Shaping a minibinder for an LprI-like domain

A surface that places exposed hydrophobic side chains beside acidic groups and open loop backbone poses a mixed chemical problem. A binder has to cover the nonpolar parts while offering partners to the polar groups it removes from water. Here that surface belongs to a lysozyme inhibitor LprI-like N-terminal domain-containing protein from Gammaproteobacteria, and the binder is a helical miniprotein of 65 residues.

Target sequence: MKKLILFGVISGGILFWSIHLQADNFDCRNAATQTEINQCVYQDFQQKDEELNHIYQQYYAKLEGVRKDQLKQAQLVWINFRDLSCQYEADYYQGGSLAPMVYSSCLKDKTTERISDLKNYIALY

Starting binder sequence: QPPLNVIKRVVSTLFDLEILAIIKPKNPLVKEGLEEWKEDKNSLTDEKFIEIHDALKEEFPKEFK

The two are predicted to dock like this:
């Protein structure tokens, strides 16, 4: 069973009003609807976004002075470009439930590419 | 009609999630495309991506609105 944890309150009897379900623990192997698919693709993006933030902070910490500012400005512009570009792609399916999947998949792929670029900047070898 | 790169994003995302084997689309073009994708992600032609996308749109029109 996937990580469903039930919490009870002991006082006055056995009460179960808290279902501890980790919001990001949906098992994507069981996705059968477009809504569930969209959740899975968004989760894939979230994982890449967390990785990007980690690699960015590692690189930022190595830099000093003007180079920190250059990286920060480049990252801010890149995030806006990513978000606008992926919205443009998703809008080919505007009004349908496929649009969020296209958006999240695009975000994931562009973020994966940026991670690779930042790793190359950090690693000279 | 969306541009080819967006068509490829739709088809490849659905195929990478392997969800279509659970949903079981009825069109054999989609099933054949998934089998080819699993063997080699570079095996599908641009024309095949378009055919698969159009078959999915026909079978699931609300999603492709």

At the start, the binder's first helix lays Val6, Val10, Thr13 and Leu14 across a patch that includes target Tyr92, Tyr93, Leu98 and Met101, while its Arg9 pairs with target Glu89 and Asp109. Each candidate is made from the working design, meaning the best so far. All structures and effects are computed from predicted interfaces, and none is measured.

The pair p.Ala55Gly + p.Phe60Met in the binder is expected to raise affinity for the target. Position 55, in the third helix, has no lasting target contact with either side chain. In the following loop, Met60 only grazes target Gln34, where phenylalanine had no steady partner. So small a difference does not explain the gain, but this candidate becomes the working design.

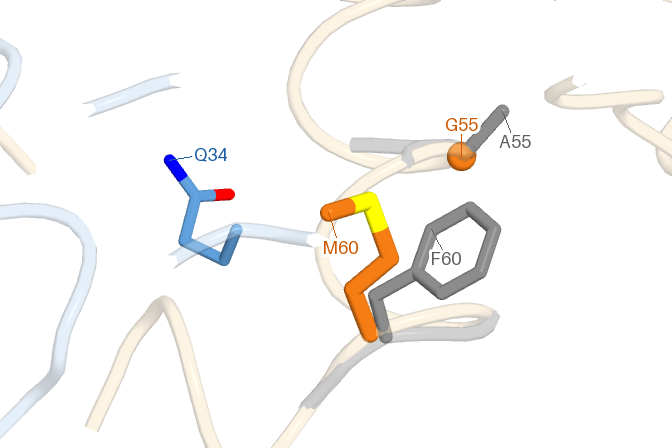
Binder replacements p.Ala55Gly + p.Phe60Met with target Gln34, showing old side chains in gray, new ones in orange and target residues in blue. These views use one predicted model apiece and draw its polar contacts as dashes; the description keeps to bonds found in a majority of the models.

If p.Arg9Thr + p.Leu14Trp goes ahead, the working design is predicted to remain by far the better binder. Both positions lie in the first helix. Arg9 forms salt bridges with target Glu89 and Asp109 and lies against Val102, Ser105 and Cys106, whereas short, neutral threonine scarcely reaches Ser105. Trp14 gives up target Ile37, adds Leu98 and hydrogen-bonds to Gln34. Losing arginine's charge and reach is a plausible cost, although the replacements cannot be judged separately.

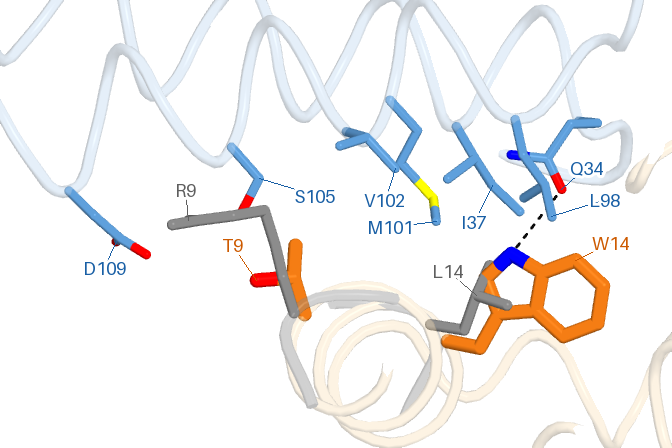
Binder p.Arg9Thr + p.Leu14Trp with target Gln34, Met101, Ser105 and Asp109.

When p.Val10Phe + p.Thr13Tyr + p.Glu63Thr is introduced, predicted binding declines. The new rings on the first helix touch more of the target, including Val102, but position 13 loses its hydrogen bond to target Ser105. In the binder's tail, Thr63 keeps a backbone hydrogen bond to target Ser97 and loses that to Leu98. The binder shifts, suggesting that the added bulk does not fit the original arrangement.

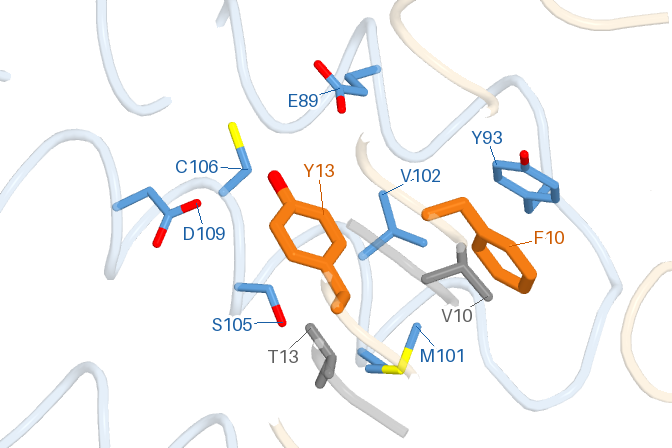
Binder p.Val10Phe + p.Thr13Tyr with target Tyr93, Met101, Val102 and Ser105.

The combination p.Glu18Phe + p.Ala21Asn is expected to raise affinity. Near the end of the first helix, Ala21 only brushes a target loop, while Asn21 hydrogen-bonds to that loop's backbone at Cys28, Asn30 and Ala31. An amide can both donate and accept hydrogen bonds, which suits exposed peptide groups. Binder Leu20 also settles against target Cys28 and Arg29. Position 18 has no steady contact before or after, so asparagine is the likelier contributor, though it is not tested alone. Both replacements are carried forward.

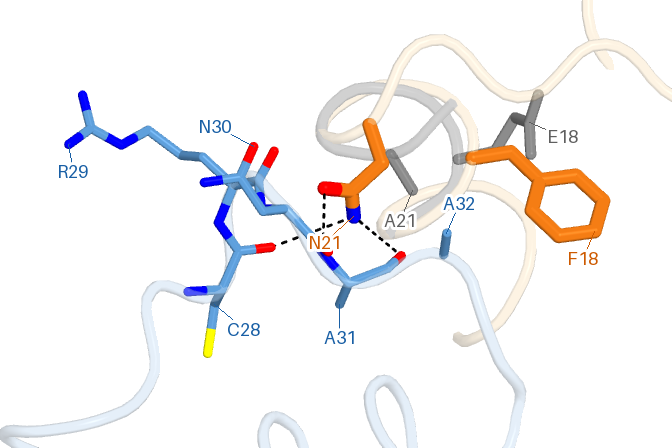
Binder p.Glu18Phe + p.Ala21Asn with target residues Cys28 through Ala32.

With p.Gln1Met + p.Leu44Phe, the candidate is predicted to bind less well than the working design. Neither loop position holds on to the target in either form. Elsewhere, binder Val6 leaves target Tyr92, and binder Leu20 and Asn21 lose target Cys28. Any effect of these replacements appears to be indirect.

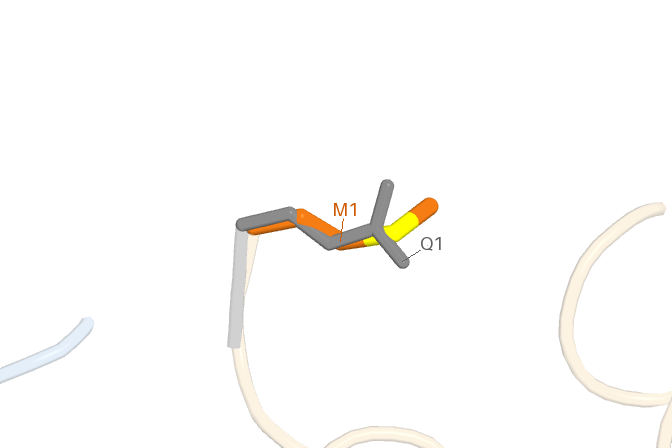
Binder p.Gln1Met, with no target residue near enough to draw.

When p.Arg9Tyr + p.Val10Ser + p.Thr13Tyr enters the first helix, modelled binding falls sharply. Tyr9 hydrogen-bonds to target Asp109 but has no charge for salt bridges. Ser10 trades nonpolar contact with target Tyr93 for a hydrogen bond, and Tyr13 bonds to target Gln34 and Asn38 instead of Ser105 as the binder moves. Hydrogen bonds must compete with water, and these new ones apparently cannot repay what is lost.

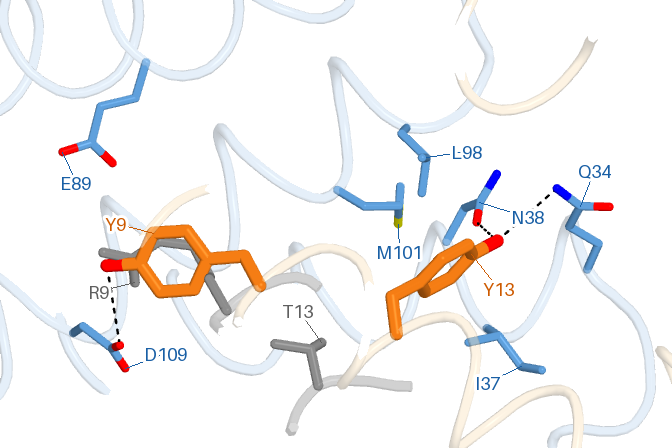
Binder p.Arg9Tyr + p.Thr13Tyr with target Gln34, Asn38, Glu89 and Asp109.

The set p.Pro3Trp + p.Thr13Tyr + p.Phe64Trp is expected to lower affinity greatly. In the terminal loops, Trp3 adds target Tyr88 and Trp64 retains target Tyr93 and Leu98. Tyr13 again abandons the bond to target Ser105, and binder Pro2 and Val6 come away from target Tyr92. Every candidate with Tyr13 sits differently on the target, which suggests that this position needs a small side chain.

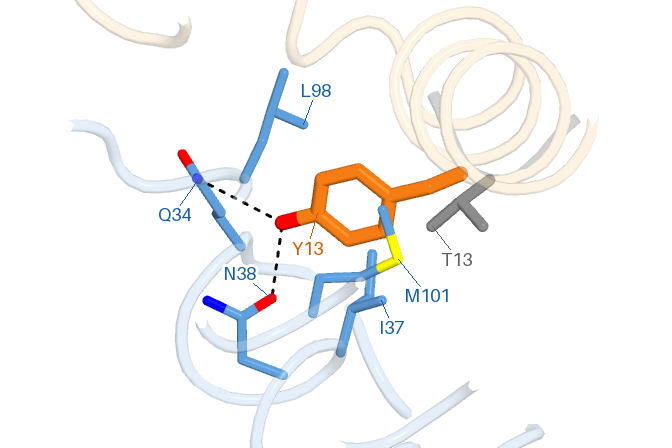
Binder p.Thr13Tyr with target Gln34, Asn38 and Met101, the old binder overlaid on the new pose.

If p.Pro3Asn + p.Asn5Glu is made, the working design is predicted to stay well ahead. Pro3 rests against the ring of target Tyr92, which asparagine hardly meets. Early in the first helix, Asn5 hydrogen-bonds to target Glu89, whereas Glu5 brings a negative charge close to that acid. Repulsion and poorer packing may both contribute.

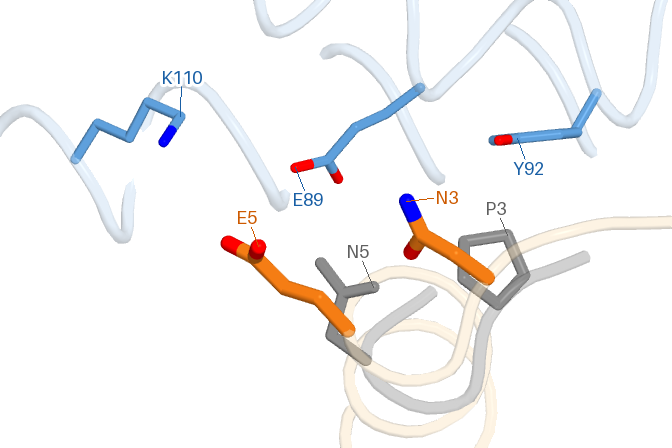
Binder p.Pro3Asn + p.Asn5Glu with target Glu89, Tyr92 and Lys110.

When p.Glu63Met + p.Lys65Leu is introduced into the tail, computed binding drops steeply. Met63 preserves the backbone bonds to target Ser97 and Leu98, but leans on Leu98 instead of Gln34. Position 65 still only skims the target. Farther away, binder Leu20 loses target Cys28 and Arg29. The local changes do little to explain so large a decline.

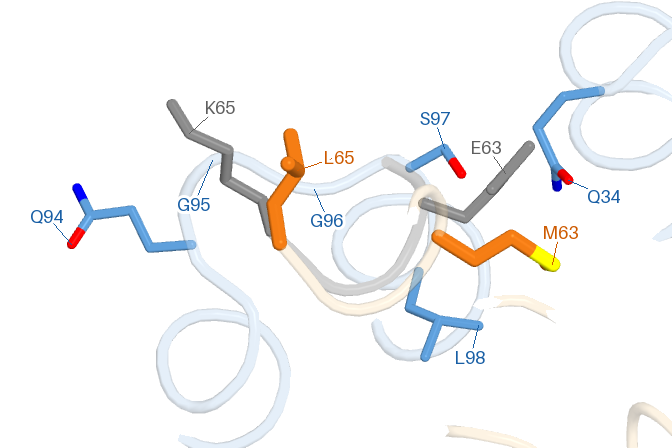
Binder p.Glu63Met + p.Lys65Leu with target Gln34, Gly96, Ser97 and Leu98.

The pair p.Ile7Lys + p.Leu14Trp in the first helix is expected to lower affinity substantially. Position 7 stays at the fringe of target Tyr93. Leu14 touches target Leu98 and Met101, while the larger tryptophan keeps only Met101. Binder Asp16 gains a salt bridge to target Lys108, but binder Leu20 and Asn21 lose target Cys28. Both Trp14 candidates fare poorly, so its bulk may be unwelcome, although each carries another replacement.

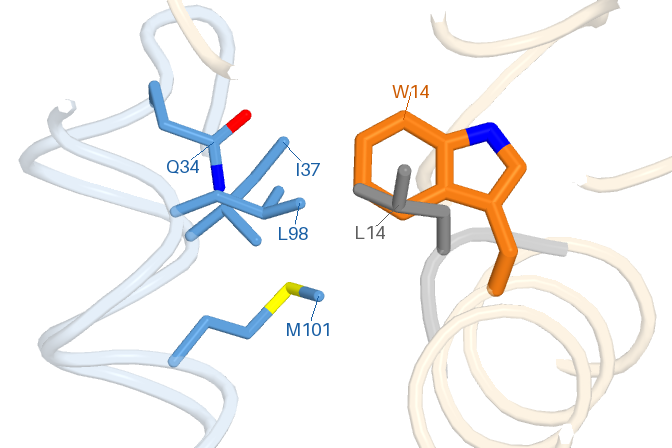
Binder p.Leu14Trp with target Gln34, Ile37, Leu98 and Met101.

If p.Gln1Tyr + p.Pro2Glu goes ahead, the working design is expected to be much the stronger binder. At the binder's N terminus, Tyr1 gains a glancing contact with target Tyr92, and Glu2 retains proline's partners, target Tyr92 and Tyr93. Binder Leu20 and Asn21 again lose target Cys28. A flexible, charged residue may suit the tyrosine patch less well than a rigid, nonpolar ring.

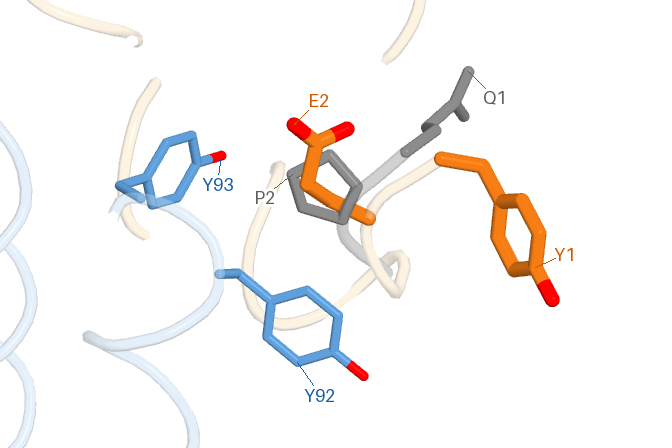
Binder p.Gln1Tyr + p.Pro2Glu with target Tyr92 and Tyr93.

When p.Asn21Ser + p.Asn27Leu is introduced, predicted binding declines severely. Ser21 keeps none of asparagine's bonds to the target backbone, binder Leu20 leaves the same target loop, and the binder repositions. Its loop residue 27 has no steady target partner in either form. Serine is probably too short to stand in for the amide, so polarity alone seems insufficient.

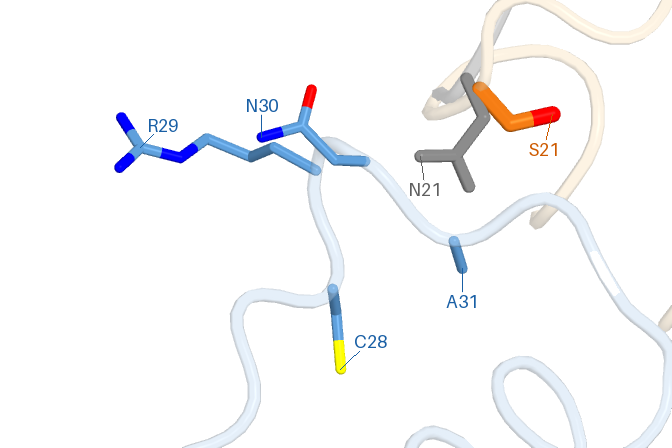
Binder p.Asn21Ser with target Cys28, Arg29, Asn30 and Ala31.

The set p.Leu17Ser + p.Glu32Gln + p.Glu35Lys is expected to raise affinity. Ser17, in the first helix, touches target Ile37 as leucine did. Positions 32 and 35, in the second helix, make no lasting target contact, though their replacements make the binder's net charge more positive. The contacts do not account for the gain. All three replacements join the working design.

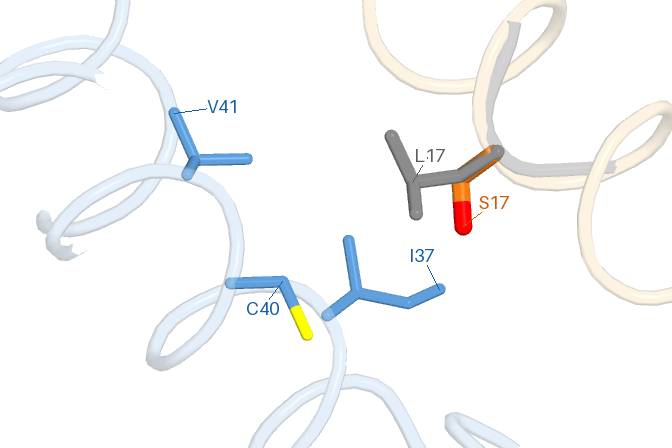
Binder p.Leu17Ser with target Ile37, Cys40 and Val41.

With p.Arg9His + p.Lys65Trp, the candidate is predicted to fall far behind the working design. Histidine, shorter and mostly neutral, hydrogen-bonds to target Asp109 but forms no salt bridge, and binder Thr13 loses its bond to target Ser105. The terminal Trp65 gains packing against target Tyr93 and Leu98, apparently too little to compensate.

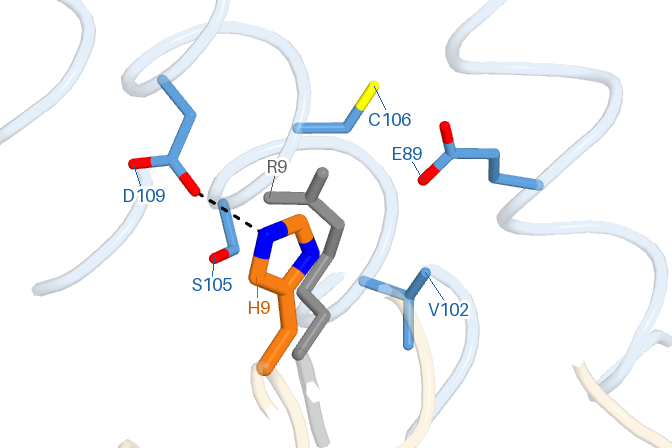
Binder p.Arg9His with target Glu89, Ser105, Cys106 and Asp109.

When p.Arg9Lys + p.Leu20Pro + p.Glu63Asn is introduced, modelled binding declines. Lys9 preserves the salt bridges but lacks arginine's hydrogen bond to the backbone of target Ser105. Pro20 loses target Cys28 and may strain the first helix, since proline has no backbone NH. Asn63 keeps its backbone bonds and adds a hydrogen bond to target Gln34. Keeping the charge pairs is thus not enough in this combination.

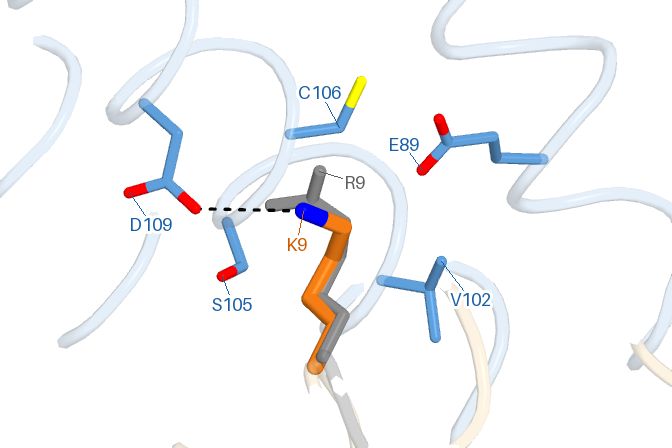
Binder p.Arg9Lys with target Glu89, Ser105 and Asp109.

The combination p.Arg9Lys + p.Leu14Ile + p.Phe64Asp is expected to lower affinity greatly. Here Lys9 pairs only with target Glu89, Ile14 loses target Met101 and just brushes Leu98, and the binder shifts. Asp64 gives up phenylalanine's hold on target Tyr93 and Leu98. A small carboxylate is probably a poor cover for that nonpolar surface, though all three replacements may matter.

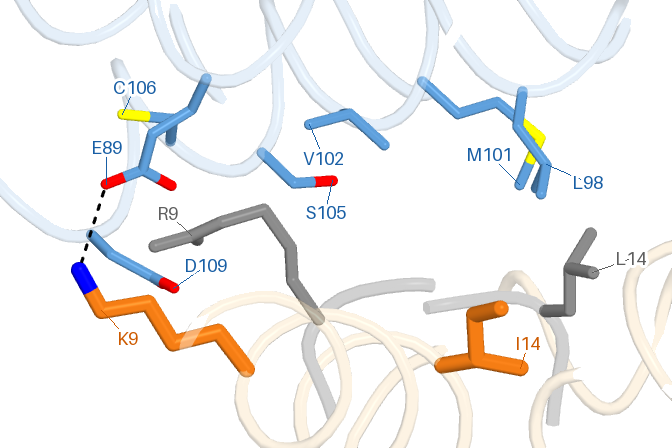
Binder p.Arg9Lys + p.Leu14Ile with target Glu89, Leu98, Met101 and Asp109.

If p.Val6Ile + p.Glu63Leu goes ahead, the working design is predicted to remain far stronger. Ile6 keeps valine's partners, target Glu89, Tyr92 and Tyr93, and Leu63 retains its backbone bonds and contact with target Gln34. Yet binder Asn21 loses its bonds to target Asn30 and Ala31. Small shape changes may travel along the binder, but the local contacts offer no clear explanation.

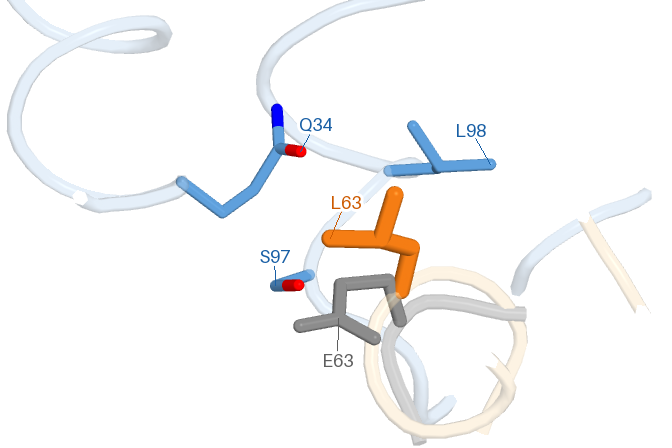
Binder p.Glu63Leu with target Gln34, Ser97 and Leu98.

The best design overall carries p.Leu17Ser + p.Glu18Phe + p.Ala21Asn + p.Glu32Gln + p.Glu35Lys + p.Ala55Gly + p.Phe60Met. It is predicted to bind far better than the start, and its interface is modelled with confidence.

Final binder sequence: QPPLNVIKRVVSTLFDSFILNIIKPKNPLVKQGLKEWKEDKNSLTDEKFIEIHDGLKEEMPKEFK

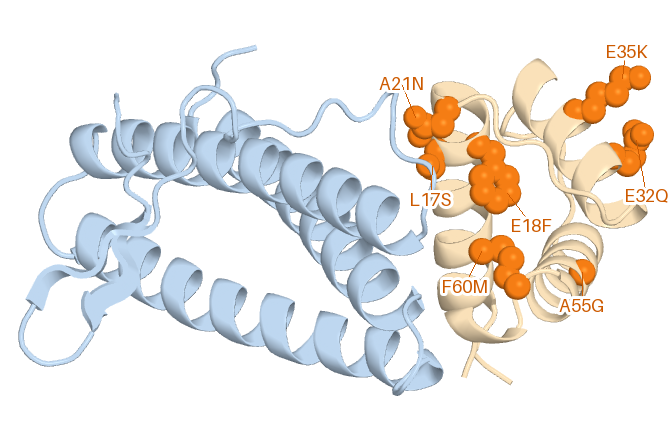
The final complex, with the target in pale blue, the binder in pale orange and side chains that differ from the start as orange spheres.

Because the replacements always come in groups, the preferences of single positions are inferences. The predictions favor a first helix with polar anchors toward both ends. Binder Arg9 supplies a long, positive side chain between target Glu89 and Asp109, and binder Asn21 offers an amide to the target backbone at Asn30 and Ala31, supported by the packing of its neighbor Leu20. Between them, the binder does best with a small hydroxyl-bearing Thr13 for target Ser105 and moderate aliphatic side chains at Val10 and Leu14.

Around target Tyr92, Tyr93 and Leu98, the favored design keeps nonpolar cover from binder Pro2, Pro3, Val6 and Phe64, along with His53, which is never varied. It also keeps binder Glu63, whose backbone pairs with target Ser97 and Leu98. The predictions argue against large rings at binder positions 13 and 14, a neutral residue at 9, an acid at 5 or 64, and changes that loosen the hold on the target loop from Cys28 to Ala31.